# An antibody Fv against a charged helical surface

The target was a polymerase/histidinol phosphatase N-terminal domain-containing protein from a Hydrogenedentes bacterium, possibly a single domain of it.

Target sequence: MGLKIDLHVHTRRYSPCSRLDPERLVRQGVKAGLDGIVITEHHHQWLDEELAELVEAADAPGFLLLSGFEYMSRHGDLLVYGLEPNRVADLLPGMPPRDAVLMVRLWGGVCIAAHPTRAGMGFDEEILTLPVDAIEVCSTNLQPHEQRLARKLAQQAGKPAIAASDAHHLPDVGAYAAEFDDPIRSMRDLKRAIRRGRFRTVPQAPQEARTT

Starting Fv: VH: QVQLTESGPGLVAPSQSLSITCTVSGFSLTEKRVHWVRQPPGKGLEWLVVINLRGNPDYNSALKSRLSISKDNSKSQVFLKMNSLQTDDTAMYYCARAKTMDYWGQGTTLTVSS VL: DIELTQSPATLSVTPGDSVSLSCRASQSLDDYLHWYQQKSHESPRLLIKYATQRFSGIPSRFSGSGSGTDFTLSINSVETEDFGMYFCQQSYDYPFTFGGGTKLEIK

Modelled complex:
């Protein structure tokens, strides 16, 4: 059994659209069967000491809690992981998606194209050639037909498919997640695992289950 | 081994101030929050205040105007001050650690009497 | 403030009996409810955290159940060392609050 990590979560502390109480997040993740969570607020990355407080509040030693952020490009949203804190503010909102992805890569981070087929919120055709590390194909904010389209898009782009909840309320935490075979104990480990592309969706897609 | 030990003045006159100290060992004050809880003789438990890992407090609103909490991480000490003491502040005062209050000190008795 | 109502106030039993202690909350706590034992002249001792999870070193005769507003502490085959006070406590919101307690005493 691999490590189950929810890579896309918003809290009410730094994402105005979210009603998710961060003080309850880690315990909710444990109840949902997760081994880890990465908080991805709109244009905000949590400090390590803030994350330590949340883990302490849950009495969940060994639970992996990290932060990246959700970047709003000119066309589509990107999940960004592993930037140094001083670089987060330098990634200004509203850039063309290609420019944003290339800057994140230059600075040593990784990118996932978030909910790329969401009506009114997705990417244009540029996504087929974006140098992202993965494409999010399942989330609570993708309708079933949008999820099917996102899987086809990931296949067409030659990118790994990944799942995450995009939770804005506690019950949504872990509704979708990524399962990794690689050991992950830090942001450095997470970046390496994403770059390798060796993960699977949770819950597993019917087509994926049949071939394995 | 996790240990918490309270120390205080024992007997205080009405209208004076209380200062009590919780000294901890077996964990760091940068790792766990610490609460103060009191228990009047023969009665139930009343939560007073918590100080978190970063030194930020949350006070019981009923007592907030009279309470102050601080800590010194390097000395492993948490400090509680309570002003304008009255006889109904007579109680055993405990410190306890972590969100779930998993380990408690043995308590220190405060008597407020003229 | 969240109120916790414990019942019964006193429970008189013979060693070997099995008992259940009730805690009712004024609002849903999910599972943010904890149980403590306090013997005479001692500080409280955590028994059960998050409604159902026995704390380290607590004997298996103690168990917790419930969620939301209704919670139960069960003691299977009471032993002489179990007599004392039992409190429930919520950590759902500040201020944290305690129930009024149940006294478990020898019949």
């Amino acid at each position: 059994m691999g490590l189950k990590i929810d890579l896309h979560v918003h809290t009410r502390r730094y994402s105005p659209c979210s009603r998710l109480d961060p003080e309850r997040l880690v315990r909710q993740g444990v109840k949902a069967g997760l081994d880890g969570i990465v908080i991805t607020e709109h244009h905000h990355q949590w400090l390590d000491e803030e994350l330590a407080e949340l883990v302490e509040a849950a009495d969940a030693p060994g639970f992996l809690l990290l932060s990246g952020f959700e970047y709003m490009s000119r066309h589509g949203d990107l999940l960004v992981y592993g930037l140094e804190p001083n670089r987060v503010a330098d990634l200004l909102p509203g850039m063309p998606p290609r420019d944003a992805v290339l800057m994140v890569r230059l600075w040593g981070g990784v990118c996932i194209a978030a909910h790329p087929t969401r009506a009114g919120m997705g990417f244009d055709e540029e996504i087929l050639t974006l140098p992202v590390d993965a494409i999010e194909v399942c989330s609570t904010n993708l309708q079933p037909h949008e999820q099917r389209l996102a899987r086809k898009l990931a296949q067409q782009a030659g990118k790994p498919a990944i799942a995450a909840s995009d939770a804005h309320h506690l019950p949504d935490v872990g509704a979708y997640a990524a399962e990794f075979d690689d050991p992950i104990r830090s942001m450095r480990d997470l970046k390496r695992a994403i770059r390798r592309g060796r993960f699977r969706t949770v819950p597993q897609a019917p087509q994926e289950a049949r071939t394995t | 081994q996790v240990q918490l030990t309270e120390s205080g003045p024992g007997l205080v006159a009405p209208s004076q101030s209380l200062s009590i100290t919780c000294t901890v060992s077996g964990f760091s004050l940068t790792e766990k929050r610490v609460h103060w809880v009191r228990q009047p003789p023969g009665k139930g438990l009343e939560w007073l205040v918590v100080i978190n890992l970063r030194g930020n407090p949350d006070y019981n609103s009923a007592l907030k105007s009279r309470l102050s909490i601080s800590k010194d991480n390097s000395k492993s000490q948490v400090f509680l001050k309570m002003n304008s003491l009255q006889t109904d502040d007579t109680a055993m005062y405990y410190c306890a650690r972590a969100k779930t209050m998993d380990y408690w000190g043995q308590g220190t008795t405060l008597t407020v009497s003229s | 403030d969240i109120e916790l109502t414990q019942s019964p106030a006193t429970l008189s039993v013979t060693p070997g009996d099995s008992v259940s202690l009730s805690c009712r909350a004024s609002q849903s706590l999910d599972d943010y409810l904890h149980w403590y034992q306090q013997k005479s002249h001692e500080s409280p001792r955590l028994l059960i955290k998050y409604a159902t999870q026995r704390f380290s070193g607590i004997p298996s005769r103690f168990s917790g159940s419930g969620s939301g507003t209704d919670f139960t502490l069960s003691i299977n085959s009471v032993e002489t060392e179990d007599f004392g006070m039992y409190f429930c406590q919520q950590s759902y919101d500040y201020p944290f609050t305690f129930g009024g307690g149940t006294k478990l005493e020898i019949k």

The site had two contrasting parts. One helical stretch of the target presented E23 and the basic R24, R27 and K31. Another was acidic, carrying E49, E50, E53 and E56 among A52, A57 and A58, with D59 in the adjoining loop. In the starting design, the heavy chain mainly faced the acidic stretch and the light chain the basic one.

Every structure and outcome here came from a predictive model, and no binding was measured. Residues are numbered sequentially along each chain, without an antibody numbering scheme. Each trial was built on, and compared with, the best design so far, called the reference.

## Contacts around target E53, E56 and R27

In trial 1, heavy R33K was predicted to be severely damaging. The arginine, in CDR-H1, had packed against target E56 and held it through a salt bridge and a backbone hydrogen bond. With lysine, the model could not place the antibody reliably. Since the charge was unchanged, the position probably depended on arginine's reach and its flat guanidinium group, which donates hydrogen bonds in several directions.

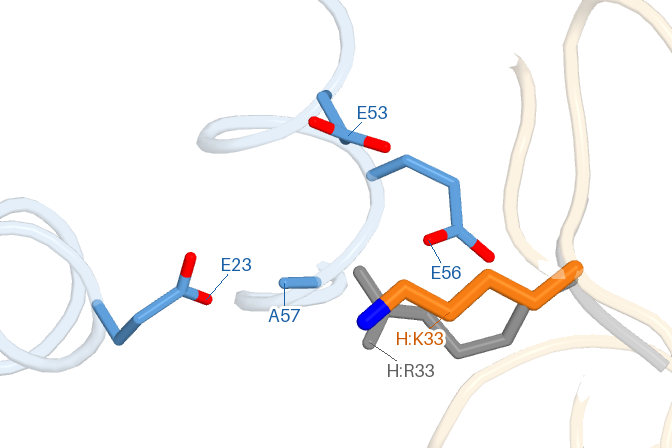
Heavy R33K near target E23, E53, E56 and A57, with the old side chain in gray, the new one in orange and target residues in blue. These views use one predicted model apiece and draw its polar contacts as dashes; only those that persist from model to model count as bonds in the text.

Trial 2 introduced light Y50F, and predicted affinity was higher. Both rings packed against target R27 from CDR-L2, so removing the hydroxyl preserved that contact. The gains appeared in the heavy chain: N52 formed a hydrogen bond with target E53, K99 made a backbone hydrogen bond with target E56, and T100 met target D59. The smaller ring may have let the whole Fv settle more closely. This design became the reference.

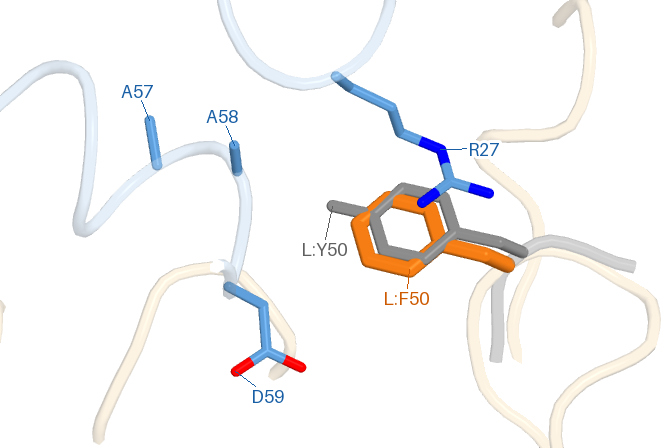
Light Y50F beside target R27, A57, A58 and D59.

Heavy R54M, in trial 3, made the Fv more likely to bind, by the model. This CDR-H2 arginine had formed a salt bridge with target E53 and rested on E49, but it also lay near the like-charged target R13. Methionine packed against both glutamates and made a backbone hydrogen bond with E53. Heavy R33 now reached target E53, bonding to its side chain and backbone, and heavy L53 gained contact with target A52. A neutral, flexible side chain plausibly relieved repulsion while leaving the glutamate to another partner. The substitution was carried forward.

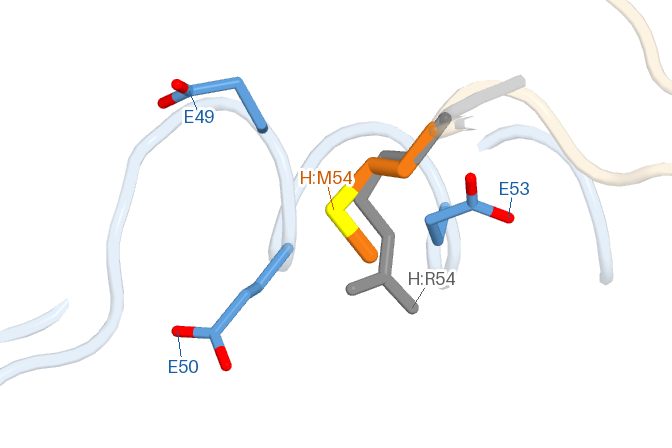
Heavy R54M with target E49, E50 and E53.

Trial 4 tested heavy E31S, which was predicted to be tolerated, with no clear gain. Glutamate and serine alike only grazed target E56 from CDR-H1, probably too remotely for the lost negative charge to matter. The reference was unchanged.

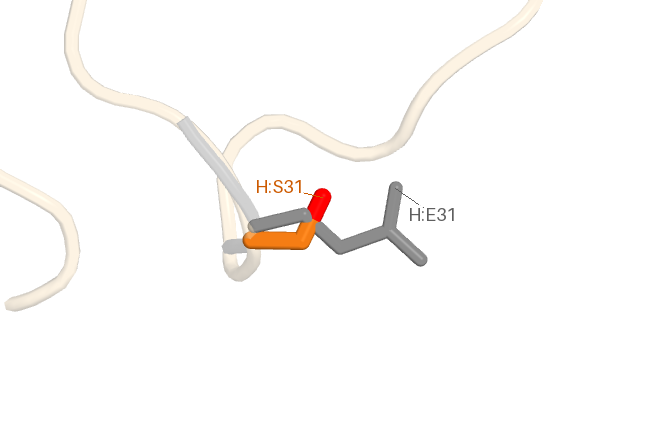
Heavy E31S, with no target residue close enough to be drawn.

## CDR-H3, CDR-L1 and heavy position 52

Trial 5 combined heavy T100I with light D31E, and the pair was predicted to be advantageous. In CDR-H3, isoleucine lay against target D59 as threonine had, offering more nonpolar surface. In CDR-L1, the longer glutamate kept the salt bridges to target R27 and K31 and also packed along that lysine. Heavy K32 gained contact with target E56 and light Y32 with target R24, although heavy R33 lost its backbone hydrogen bond with E56. Closer packing may explain the gain, but neither substitution was tested alone. Both entered the reference.

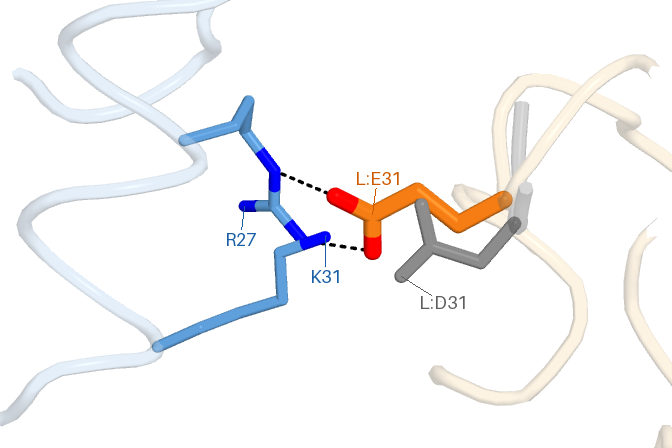
Light D31E facing target R27 and K31.

With heavy N52L in trial 6, predicted affinity was lower. The CDR-H2 asparagine had packed on target E53 and donated a hydrogen bond to it. Leucine, similar in size but nonpolar, hardly reached the glutamate. Heavy R33 also lost its salt bridge to target E53, while recovering its backbone bond with E56. The amide seemed to help organize the polar contacts around E53, and it was retained.

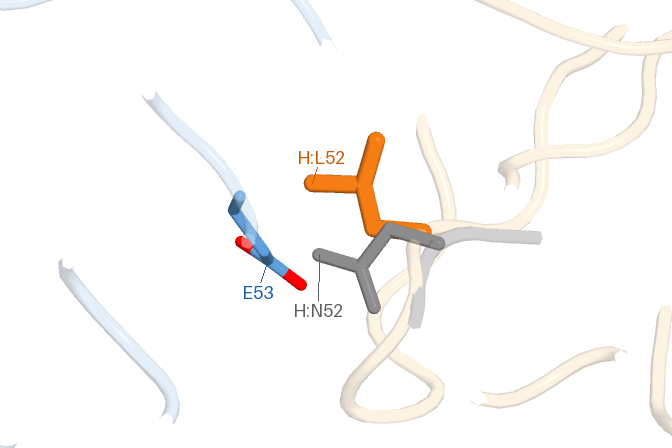
Heavy N52L next to target E53.

Heavy A98D, in trial 7, left the Fv far less likely to bind, by the model. The CDR-H3 alanine had made only marginal contact with target E56, yet aspartate yielded no dependable arrangement of the complex. A carboxylate here may have repelled E56 or disturbed the base of the loop. A residue that contributed little contact could still be hard to replace.

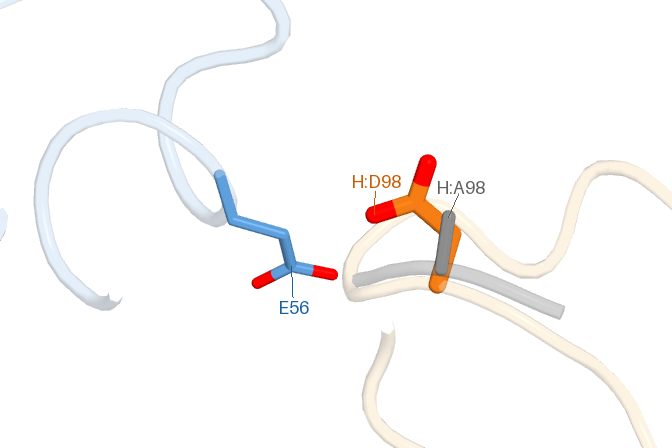
Heavy A98D near target E56.

## Light CDR-L1 and CDR-L3, heavy CDR-H1 and CDR-H2

In trial 8, light Y32W and light S91D together left predicted affinity about the same. Tryptophan in CDR-L1 packed against target R24 and R27 just as tyrosine had, consistent with the affinity of aromatic faces for guanidinium groups. The CDR-L3 serine had brushed target R24, but aspartate found no consistent partner despite its complementary charge. Heavy R33 regained its backbone bond with target E56, while heavy K99 lost its salt bridge to target E23. Neither substitution was kept.

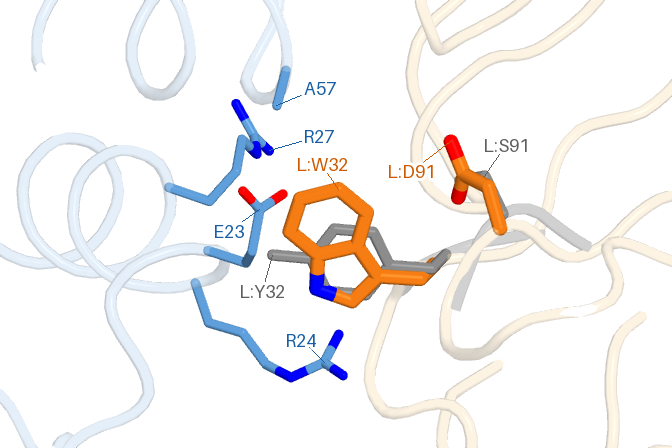
Light Y32W and S91D with target E23, R24, R27 and A57.

The model predicted that heavy K32R, in trial 9, was tolerated without being advantageous. Both long, basic side chains packed against target E56, and the backbone bond from heavy R33 to that glutamate reappeared. Unlike its neighbor at heavy position 33, this position accepted either residue, perhaps because its contact was simple packing. Lysine stayed in the reference.

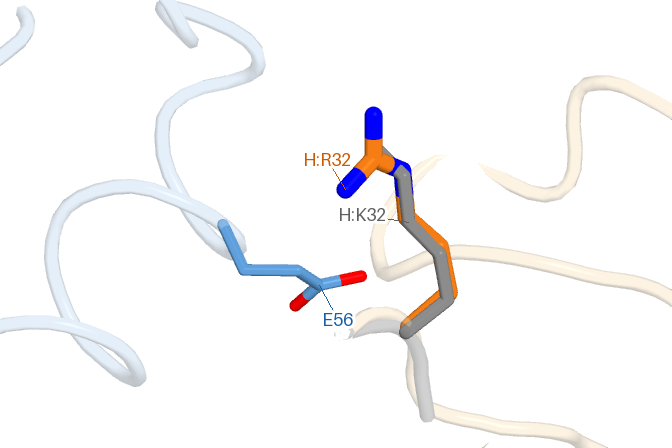
Heavy K32R alongside target E56.

Trial 10 paired light D30E with light Y32F and was predicted to be damaging. Phenylalanine preserved the packing on target R24 and R27. The lengthened CDR-L1 acid, however, switched its salt bridge from target K31 to R24. In CDR-L3, light D93 lost its own salt bridge to that arginine, and light Y92 lost its backbone hydrogen bond to it. Competition for R24 was a plausible cause, although the missing hydroxyl could also have contributed. The pair was discarded.

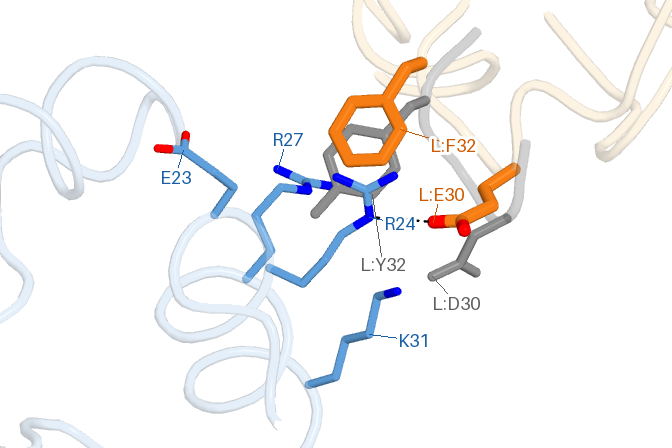
Light D30E and Y32F with target E23, R24, R27 and K31.

Predicted affinity was much lower for heavy N52Y in trial 11. Like leucine before it, tyrosine gave up the hydrogen bond and packing with target E53, and heavy R33 again lost its salt bridge to that glutamate. The two replacements suggested that the position needed a compact polar group, as a hydroxyl at the end of a bulky ring did not stand in for the amide.

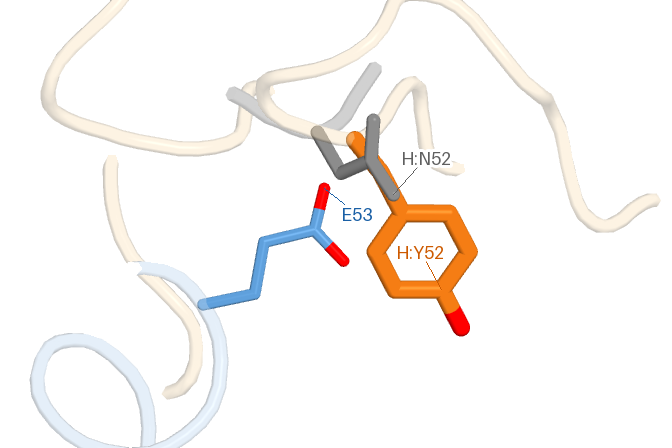
Heavy N52Y beside target E53.

Trial 12 brought together heavy E31Y and light S91T, and the Fv was less likely to bind, by the model. Old and new residues alike sat at the fringe of the interface, the heavy one near target E56 and the light one near target R24. The contacts did not explain the loss, and it could not be assigned to either substitution. Both were dropped.

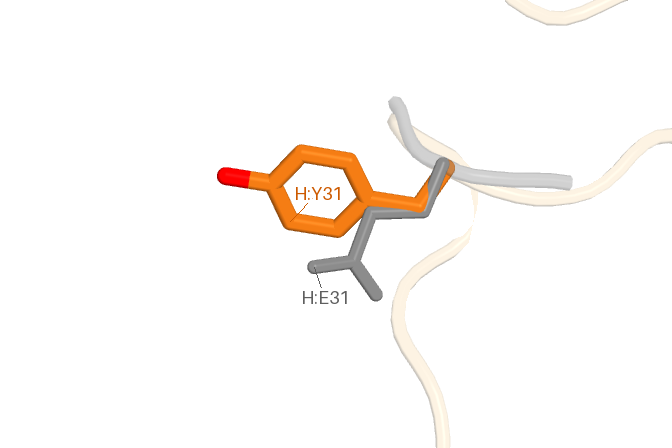
Heavy E31Y, shown without target residues because none lay near enough.

## Positions facing target R27 and E56

In trial 13, light F50Y restored the original tyrosine, and predicted affinity was lower. Both rings packed against target R27 and D59, and tyrosine even added a hydrogen bond to the backbone of target A57. However, light E31 lost its salt bridge to target K31. Accommodating the hydroxyl may have shifted the light chain at the expense of other contacts. The result agreed with trial 2, and phenylalanine remained.

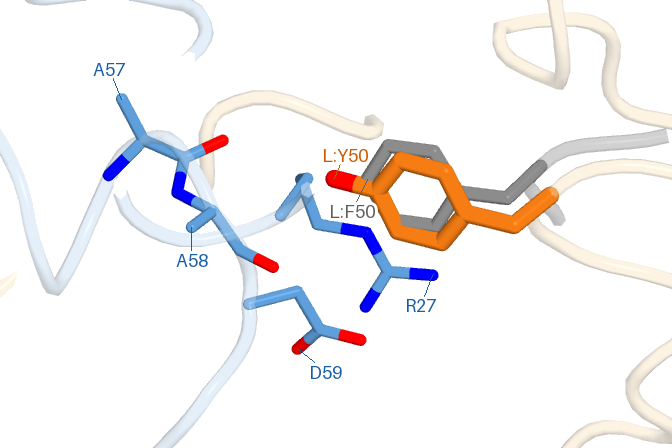
Light F50Y among target R27, A57, A58 and D59.

Trial 14 applied heavy E31S to the updated reference, where it was again predicted to be neutral. Neither side chain made more than glancing contact with target E56, so removing the charge apparently changed little. Glutamate was left in place.

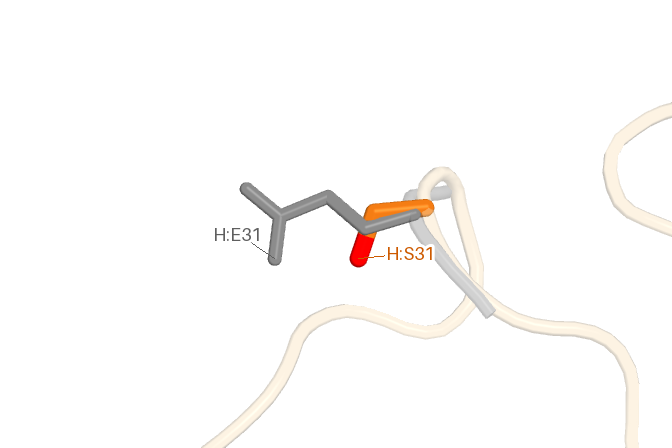
Heavy E31S, with no target residue near enough to appear.

Heavy L53Y, in trial 15, was predicted to be strongly damaging. The CDR-H2 leucine had nestled against target A52, E53 and E56, with a backbone hydrogen bond to E53. Tyrosine instead packed on target E49 and E53 and bonded to the backbone of E49 and E50. Although light K49 gained packing on target D59, heavy M54 lost its contact with target E49, and heavy R33 lost both its packing on target E56 and its bond to the E53 backbone. The ring was probably too large for the leucine's niche and displaced its neighbors. It was not adopted.

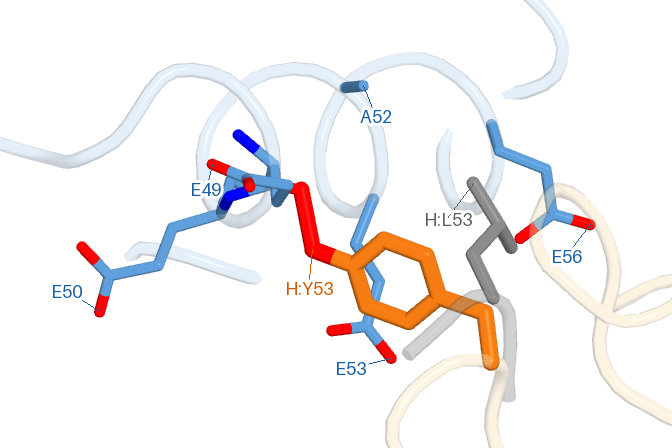
Heavy L53Y against target E49, E50, A52, E53 and E56.

With light Y32K in trial 16, the Fv was much less likely to bind, by the model. Tyrosine had lain against target R24 and R27, whereas the lysine variant could not be positioned with any certainty. Exchanging an aromatic face for a positive charge beside these arginines probably both removed packing and introduced repulsion. Tyrosine was retained.

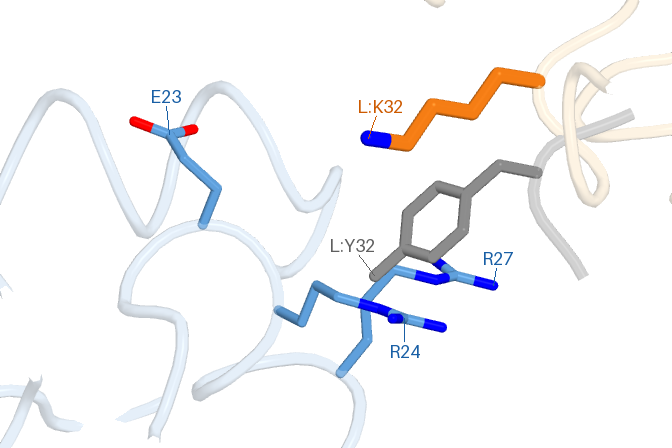
Light Y32K near target E23, R24 and R27.

## The resulting complex

The best design overall was the reference set in trial 5, carrying heavy R54M and T100I with light D31E and Y50F. Its predicted affinity was far higher than that of the starting Fv, and the model was confident of its interface.

Final Fv: VH: QVQLTESGPGLVAPSQSLSITCTVSGFSLTEKRVHWVRQPPGKGLEWLVVINLMGNPDYNSALKSRLSISKDNSKSQVFLKMNSLQTDDTAMYYCARAKIMDYWGQGTTLTVSS VL: DIELTQSPATLSVTPGDSVSLSCRASQSLDEYLHWYQQKSHESPRLLIKFATQRFSGIPSRFSGSGSGTDFTLSINSVETEDFGMYFCQQSYDYPFTFGGGTKLEIK

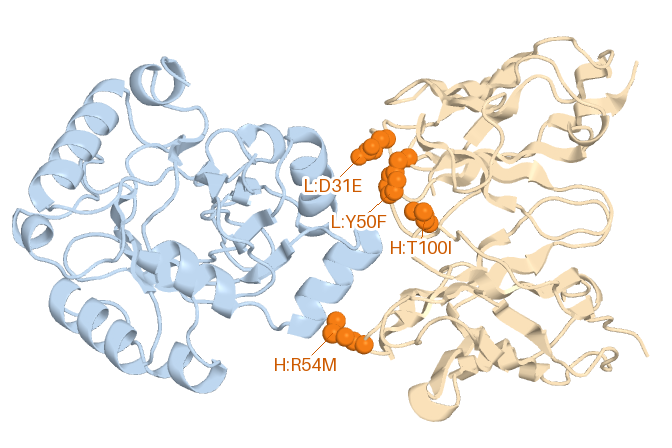
The whole final complex, with the target in pale blue, the Fv in pale orange and side chains that differ from the start as orange spheres.

## What the target asked of a binder

On the acidic stretch, the predictions favored arginine at heavy 33, bridging target E53 and E56, supported by a compact amide at heavy 52, leucine at heavy 53 and neutral methionine at heavy 54. Heavy 32 accepted lysine or arginine. Heavy K99 paired with target E23, while heavy I100 and the framework residue light K49 met target D59.

On the basic stretch, the favored design placed light D30, E31 and D93 against target K31, R27 and R24, with light Y92 also holding R24. The predictions favored an aromatic ring at light 32 and phenylalanine over tyrosine at light 50.

They disfavored lysine at heavy 33 or light 32, aspartate at heavy 98, leucine or tyrosine at heavy 52, and tyrosine at heavy 53. New hydrogen bonds or salt bridges brought no predicted benefit when they came at the cost of the surrounding network.